Student: The target is an Immunity protein 35 domain-containing protein from Flavobacteriales.

Target sequence: MNLTEKEAIELGLKIMKDISFLFDESDNIIAVYTDKSETKVISNNSWLVGFPYGKEDYGRNVGANLIIDDELKKGIDISFRNGSITLGYDEEKDKYFVAKKFP

Starting nanobody, with both chains numbered sequentially: EVQLVESGGGLVQAGGSLRLSCAASGFTVSEKGIYWYRQAPGKQRVVVASITRSGKIRYSNSVKGRFTISRDNAKNTVYLQMNSLKPEDTAVYYCARFDLWLFFFDFHWGQGTQVTVSS

Predicted structure:
């Protein structure tokens, strides 16, 4: 484990700000440390950081799931109801950007 | 219906111990990752410990060496043994099941159990 929970949340907030992704700032931001052996969607152990929109589907939280690779210390992907985003990182500006959006 | 019920909280002096229980129903605890979070007054809910489906265990740095998570599959229950308690451990403790799906968080929380550590 290379990032702490606090560091993962702070990086997640920076990433969402850099790409202007809107979420419910009044709700808890939840970070979940996930071992790569538990899922096929990550290449390395990762922080999965959830940014809620609010409640839908009978009380289920609906939000964006940001994958932060713990070995690289970088945001990789964001998954949400209507698609996904592959993140890019501009090292000179220290700024994330949308590299690919699906659809 | 998924339910998680925390118990075992209370008031304890610094240096003391408590054992929290998370009794699950509506699913089998060994089939999901189970997480202990805590929330101190005025702060965000933060992870304390977790146990994966395969039994891999992780702790936050603030509790490592003092807290022990365990799972009893026969009782469908996850425990948090808290030793060497400090006033900064004072919080409401929640157990949670987290389901990672394509486009949303599906968190099931218990109601929480209060832990208060006096100096």
């Amino acid at each position: 484990m290379n990032l702490t929970e606090k560091e993962a949340i702070e990086l997640g907030l920076k990433i969402m700000k850099d790409i202007s992704f809107l979420f419910d700032e009044s709700d808890n931001i939840i970070a979940v440390y996930t071992d790569k052996s538990e899922t096929k969607v990550i290449s390395n152990n990762s922080w999965l950081v959830g940014f809620p929109y609010g409640k839908e589907d009978y009380g289920r939280n609906v939000g964006a799931n940001l994958i932060i690779d713990d070995e690289l210390k970088k945001g990789i992907d964001i998954s949400f109801r209507n698609g996904s985003i592959t993140l890019g990182y501009d090292e000179e500006k220290d700024k994330y950007f949308v590299a690919k959006k699906f659809p | 219906e998924v339910q998680l019920v925390e118990s075992g909280g209370g008031l304890v002096q610094a240096g003391g111990s408590l054992r929290l229980s998370c009794a699950a129903s509506g699913f089998t605890v060994s089939e999901k990752g189970i997480y202990w979070y805590r929330q101190a007054p005025g702060k965000q809910r933060v992870v304390v410990a977790s146990i994966t489906r395969s039994g891999k265990i992780r702790y936050s740095n603030s509790v490592k060496g003092r807290f022990t998570i365990s799972r009893d599959n026969a009782k469908n229950t996850v425990y948090l043994q808290m030793n060497s308690l400090k006033p900064e451990d004072t919080a409401v403790y929640y157990c949670a099941r987290f389901d990672l799906w394509l486009f949303f968080f599906d968190f099931h929380w218990g109601q929480g159990t209060q832990v208060t550590v006096s100096s």

All structures and binding effects here are computed rather than measured.

Is complex formation favoured or disfavoured by the binder mutations T52A, R58H, F103G and F105P?

Tutor: Strongly favoured, in the prediction, and this mutant becomes the reference. The starting design has no reliable pose. Now, in CDR2, A52 rests against target E38, while H58 lies against target M1, Y33 and D35 and hydrogen-bonds to D35. In CDR3, the G103 backbone bonds to target N65, and P105 meets target G50 and N65. Shedding two bulky rings may let that loop settle, but no single mutation can take the credit.

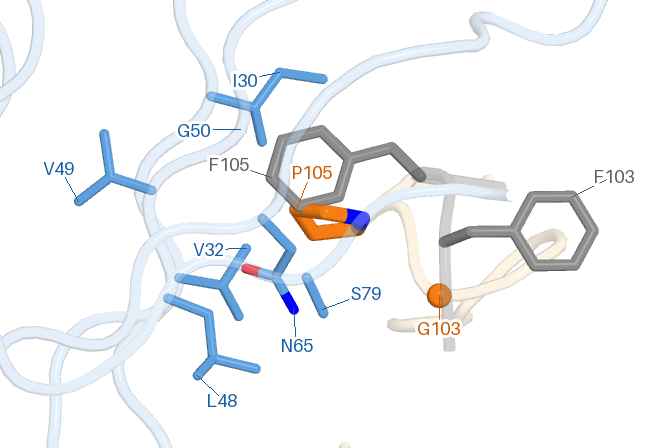
F105P and F103G near target G50 and N65, with old side chains gray, new ones orange and target residues blue. Here and below, any dashes link polar atoms that lie close in one sampled model; some don't hold up in repeat predictions, and the text doesn't count them.

Student: Are H58Y, W101D and P105L together harmful or helpful to the complex?

Tutor: Predicted to be harmful, so they are dropped. Binder Y58 keeps target M1 and Y33 but loses D35. In CDR3, D101 gives up the tryptophan's contact with target R60, and L105 keeps target G50 but not N65. The pose also shifts, making the cause hard to assign.

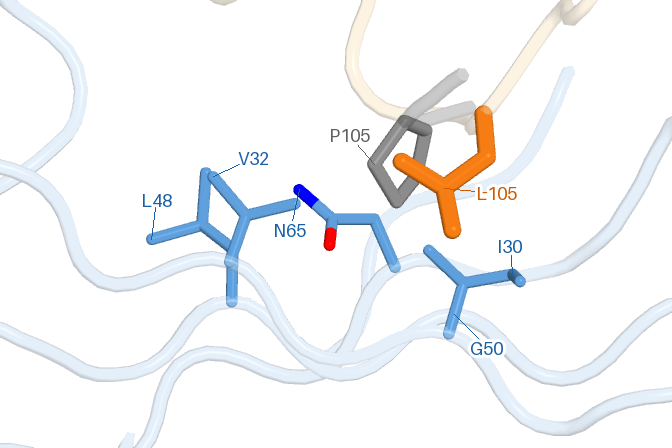
P105L near target G50 and N65.

Student: Would the A52N mutant bind better or worse than the reference?

Tutor: Worse, as modelled, so alanine stays. Asparagine still touches target E38 and adds a hydrogen bond to it, but binder S54 loses its backbone bond to that same residue. The larger side chain may disturb the fit of CDR2.

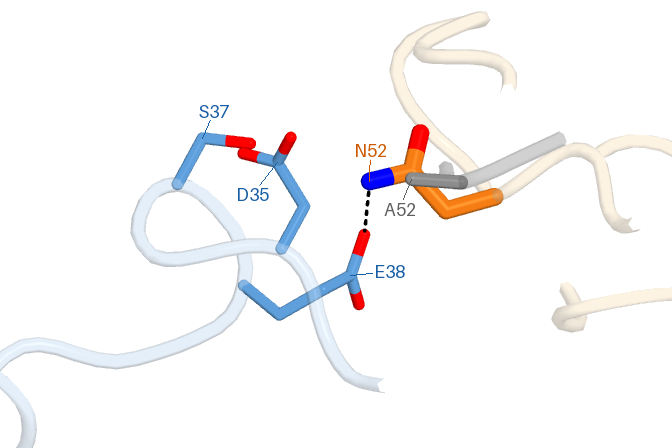
A52N beside target D35, S37 and E38.

Student: Do Y59I, F104W, D106T and H108E reduce the binder's hold?

Tutor: Yes, the predicted hold is greatly reduced, and none is kept. No dependable pose emerges. In the reference, binder Y59, D106 and H108 make little or no contact, whereas F104 nestles among target I30, G50 to P52 and N61 to A64. That makes the bulkier tryptophan a suspect, though it isn't tested alone.

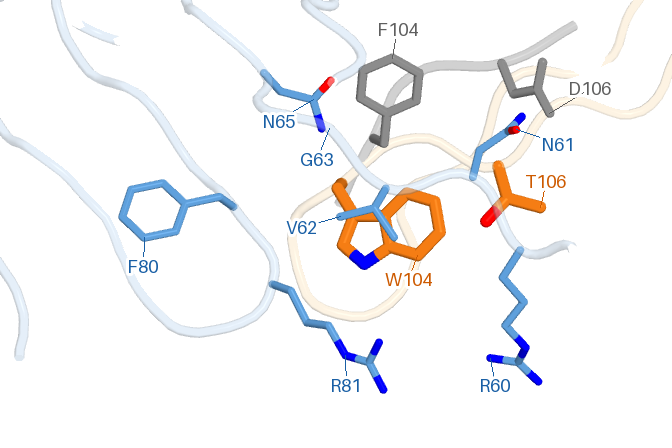
F104W and D106T with target R60, N61, V62 and G63.

Student: With D106T alone, does the binder retain less affinity?

Tutor: Yes, it is expected to retain less, so aspartate stays. Binder D106 only grazes target R60, and threonine makes no lasting contact. Over in CDR2, S54 and H58 lose hydrogen bonds to target S37, E38 and D35. The local contacts don't explain that.

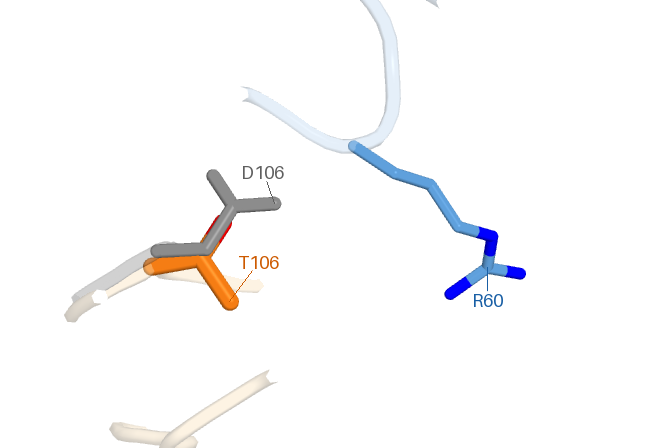
D106T with target R60.

Student: Do Y35N, K56Y and W101E favour or disfavour complex formation?

Tutor: They are computed to disfavour it heavily and are discarded. The mutant finds no convincing pose. In the reference, Y35 in CDR1 leans on target V32 and bonds to the backbone of target Y33, while binder K56 and W101 meet target D35 and R60 respectively. Any of these could matter.

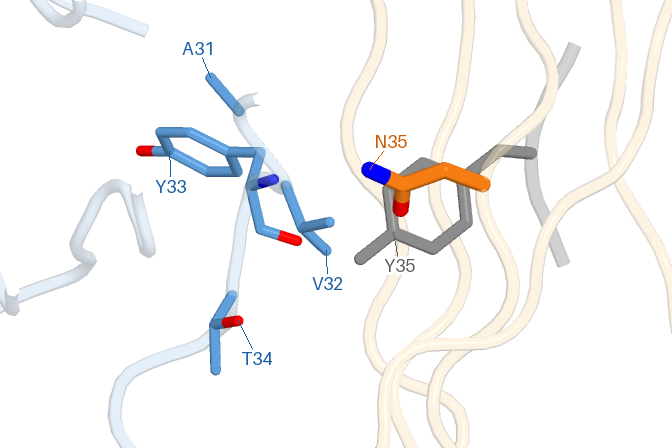
Y35N with target V32 and Y33.

Student: Is H58T harmful or helpful?

Tutor: Very harmful, by prediction, so histidine remains. The binder can no longer be placed with confidence. Threonine is probably too short to replace a ring that covers target M1 and Y33 while hydrogen-bonding to target D35.

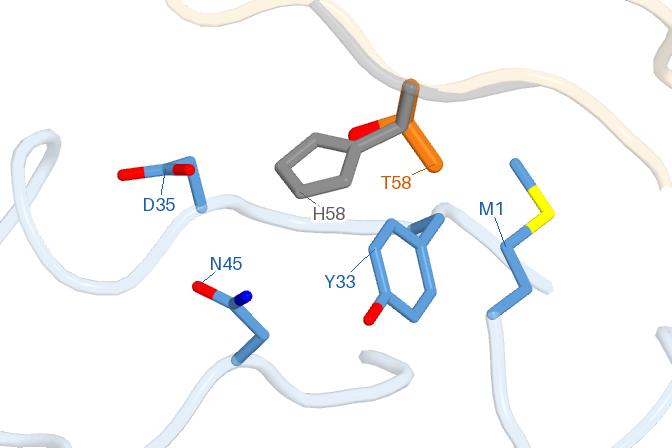
H58T laid onto the earlier design's pose, with target M1, Y33 and D35.

Student: Would a mutant with S54V, F98L and F107L bind better or worse?

Tutor: Better, in the prediction, and it becomes the reference. Binder V54 trades serine's hydrogen bonds with target S37 and E38 for packing against S37. Both CDR3 leucines keep contact with target V32, though position 107 loses target I30. Binder Y35, A52 and P105 gain contacts with target Y33, D35 and V32 respectively. A closer overall fit may outweigh the lost bonds, but the mutations can't be separated.

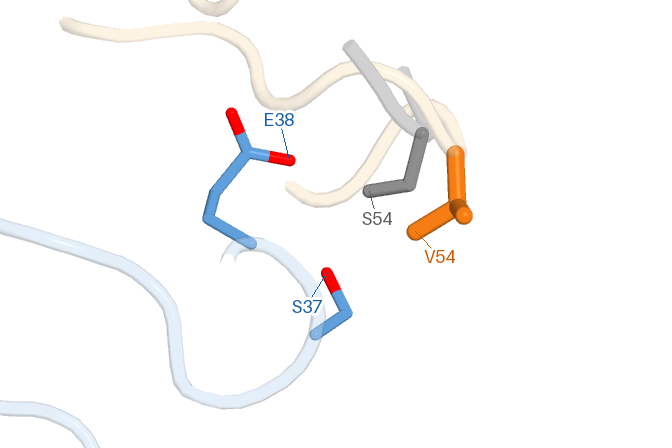
S54V beside target S37 and E38.

Student: Does F104Q loosen the hold on the target?

Tutor: Yes, the modelled hold falls sharply, and phenylalanine stays. No trustworthy pose survives. A flexible, polar glutamine presumably can't replace the flat ring lying across the target's strands around G50 and G63.

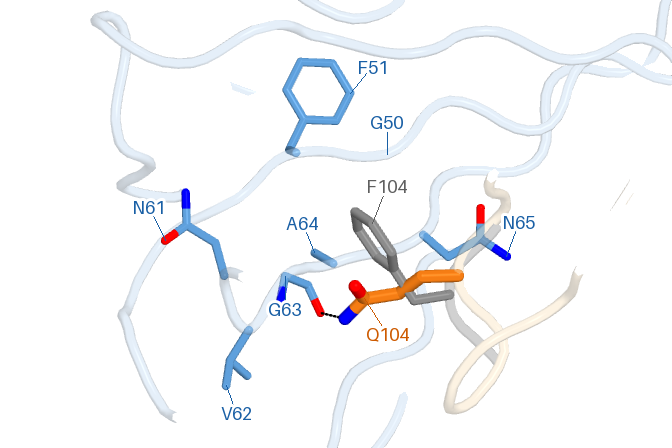
F104Q with target G50, F51 and G63.

Student: Does F104R retain less affinity than the reference?

Tutor: Yes, far less predicted affinity, so it is rejected. Arginine forms a salt bridge with target D27, but keeps only P52, V62 and G63 of the original target patch. The pose shifts, and binder Y35 leaves target V32. The new charge pair apparently can't repay the lost packing.

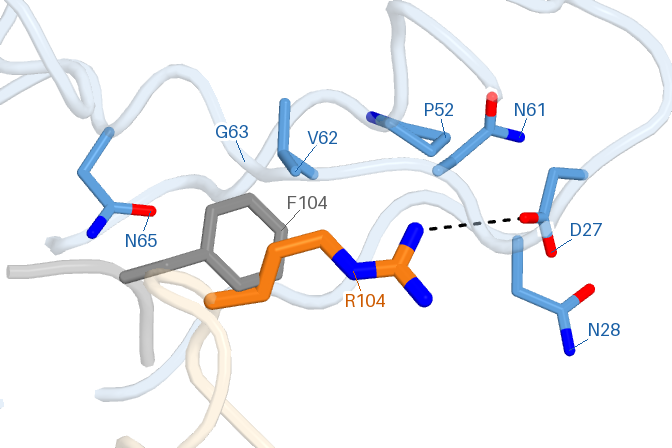
F104R with target D27, P52, V62 and G63.

Student: Is complex formation favoured or disfavoured by F104V?

Tutor: Strongly disfavoured in the calculation, and the reference stands. Valine is nonpolar, yet yields no clear pose. This suggests that the site needs phenylalanine's reach and shape as well as its hydrophobicity.

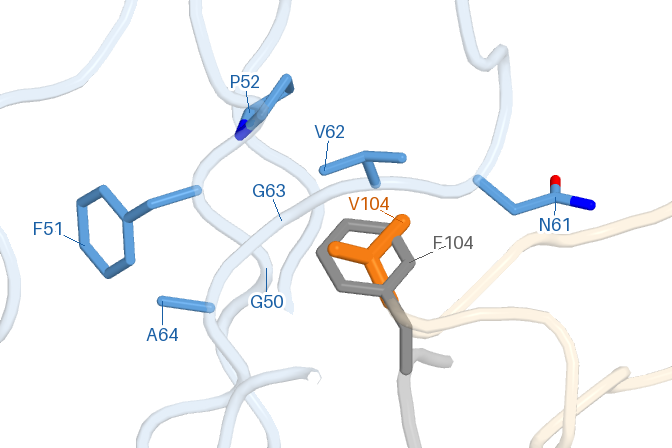
F104V with target G50, P52 and G63.

Student: Does K56R harm or help the complex?

Tutor: It is predicted to help, and joins the reference. Lysine simply rests against target D35, whereas arginine also forms a salt bridge with it, perhaps because its broad charged tip reaches the carboxylate more easily. Binder H58 stops packing against that aspartate but keeps its hydrogen bond.

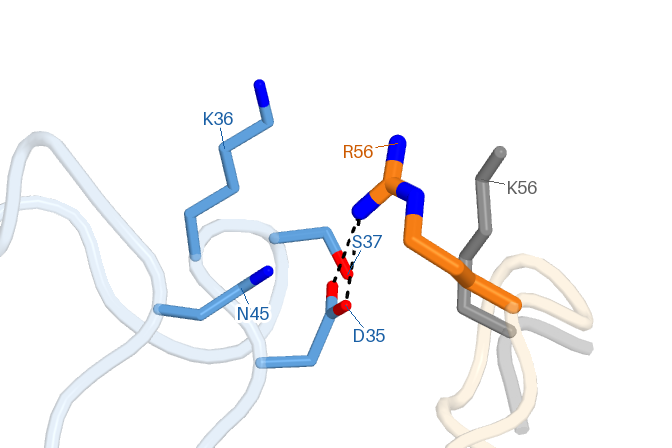
K56R near target D35 and K36.

Student: Would a mutant with R56K, H58Y, W101D and G103F bind better or worse?

Tutor: Worse, the model says, so none carries forward. Binder K56 loses the salt bridge to target D35, and D101 leaves target D57 and R60. Binder F103 exchanges glycine's backbone bond to target N65 for contact with target R81. Binder Y58 does bond to target D35 and N45 here, so tyrosine may not be the problem.

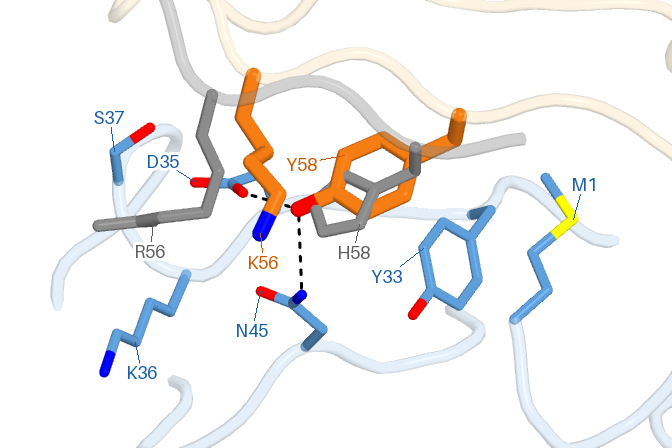
H58Y and R56K near target Y33, D35 and N45.

Student: Does D106R reduce how well the binder holds on?

Tutor: No, the predicted hold is about the same, and the reference keeps aspartate. Neither side chain contacts the target consistently, which may be why reversing the charge is tolerated. Still, threonine's earlier setback warns that this CDR3 position isn't entirely free.

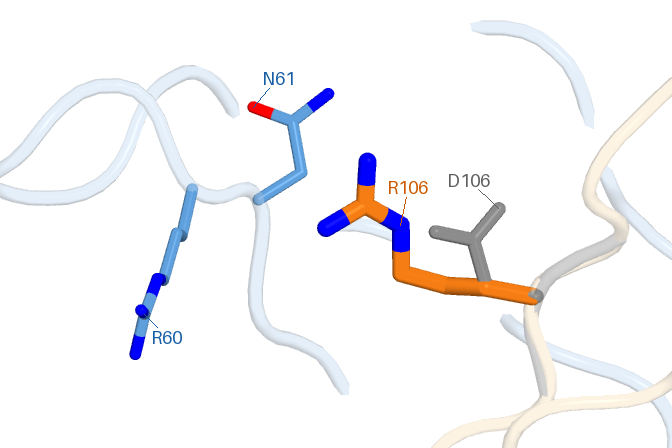
D106R with target R60 and N61.

Student: Does the mutant with Y35I, W101Y and L102H retain less affinity?

Tutor: Yes, much less is expected, and it is set aside. Its pose is unresolved. Isoleucine can't supply binder Y35's hydrogen bond to the target Y33 backbone, and Y101 offers target D57 and R60 a smaller ring. Binder L102 only brushes target D57 in the reference. Which change matters most is unclear.

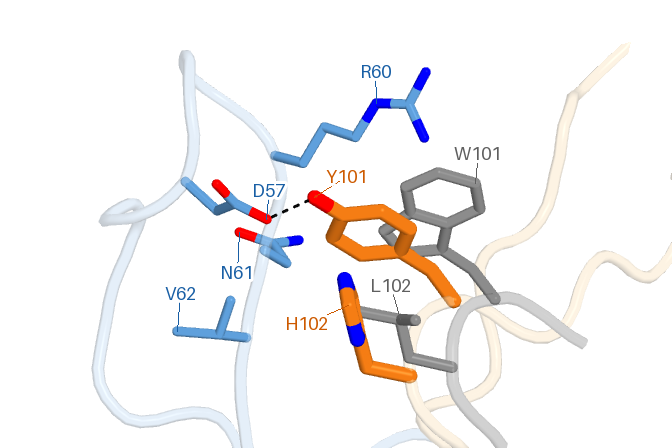
W101Y and L102H with target D57 and R60.

Student: Does G33N favour or disfavour complex formation?

Tutor: It favours it, in the prediction, and enters the reference. In CDR1, glycine's backbone bond to target E38 gives way to packing by asparagine. Binder R53 loses its backbone-mediated bonds with target E38, but binder R56, F104 and P105 gain contacts with target K36, N65 and I30 respectively. The benefit may come from this wider resettling.

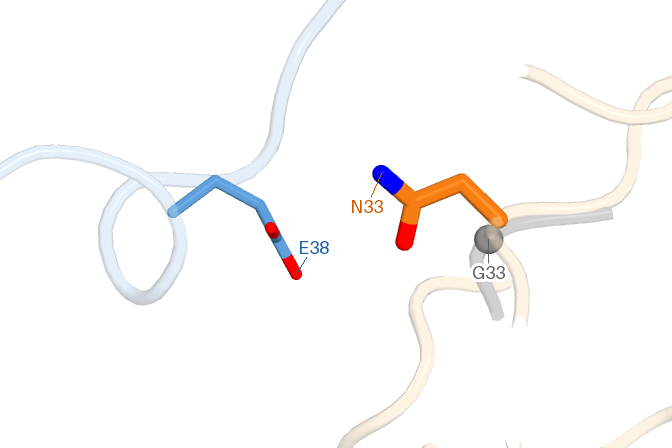
G33N beside target E38.

Student: Are R53Q, R56K and F104Y harmful or helpful?

Tutor: Very harmful, as computed, so they are not kept. Binder positions 53 and 56 lose their salt bridges to target E38 and D35. Binder Y104 preserves most of the ring's contacts and bonds to the target G50 backbone. The lost salt bridges are a plausible cause, though a cost from the added hydroxyl can't be excluded.

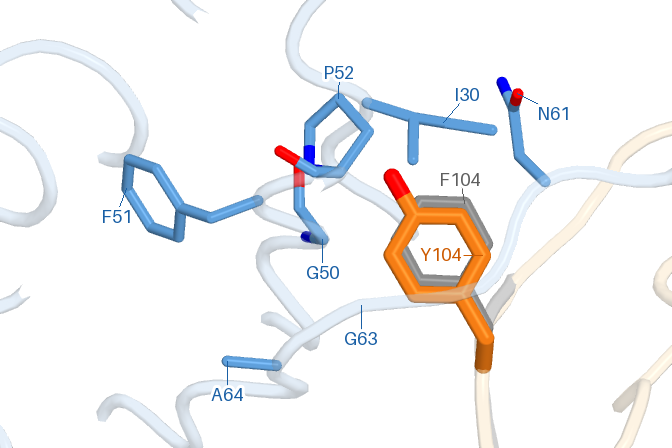
F104Y among target I30, G50, P52 and G63.

Student: Would a mutant carrying N33A, V54S, L98Y and L102D bind the target better or worse than the reference?

Tutor: Far worse, by prediction, leaving the reference unchanged. Binder A33 scarcely reaches target E38, S54 swaps packing for a hydrogen bond at target S37, and Y98 still meets target V32. Binder D102 trades a backbone bond to target N65 for a salt bridge with target R81, while binder F104 loses packing against target V62 and N65. The new polar contacts may come at the expense of fit.

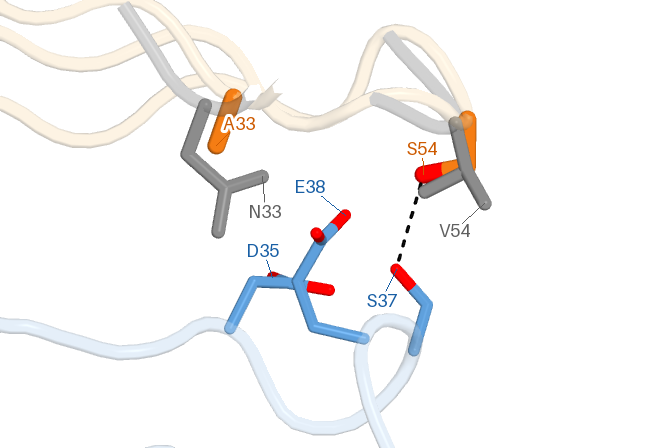
V54S and N33A near target S37 and E38.

Student: Which design comes out best overall?

Tutor: The one reached with G33N, which has a confident modelled interface and is predicted to bind far better than the start. It also carries T52A, S54V, K56R, R58H, F98L, F103G, F105P and F107L.

Final sequence: EVQLVESGGGLVQAGGSLRLSCAASGFTVSEKNIYWYRQAPGKQRVVVASIARVGRIHYSNSVKGRFTISRDNAKNTVYLQMNSLKPEDTAVYYCARLDLWLGFPDLHWGQGTQVTVSS

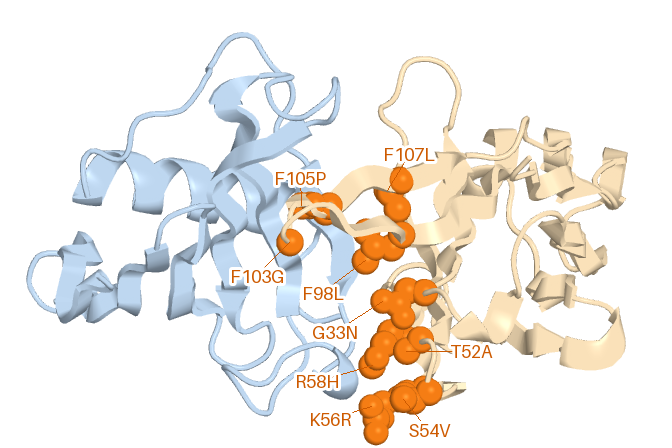
The whole final complex, with the target pale blue, the binder pale orange and side chains that differ from the start as orange spheres.

Student: What does this target want from a binder?

Tutor: The predictions favour phenylalanine at binder position 104, spread across the target's strands, and histidine at 58, against target M1, Y33 and D35. Single mutations also support arginine at 56 to pair with target D35, a small alanine at 52 and asparagine at 33 beside target E38.

With less certainty, since they change only in groups, the favoured binder residues include R53 to pair with target E38, V54 against target S37, and Y35, L98 and L107 around target V32. The same goes for binder W101 against target D57 and R60, and the compact G103 and P105 flanking the binder's phenylalanine.

In the binder, the predictions argue against glutamine, arginine or valine at 104, threonine at 58 or 106, and asparagine at 52. More broadly, they warn against counting on a new hydrogen bond or salt bridge when it unsettles the contacts around it.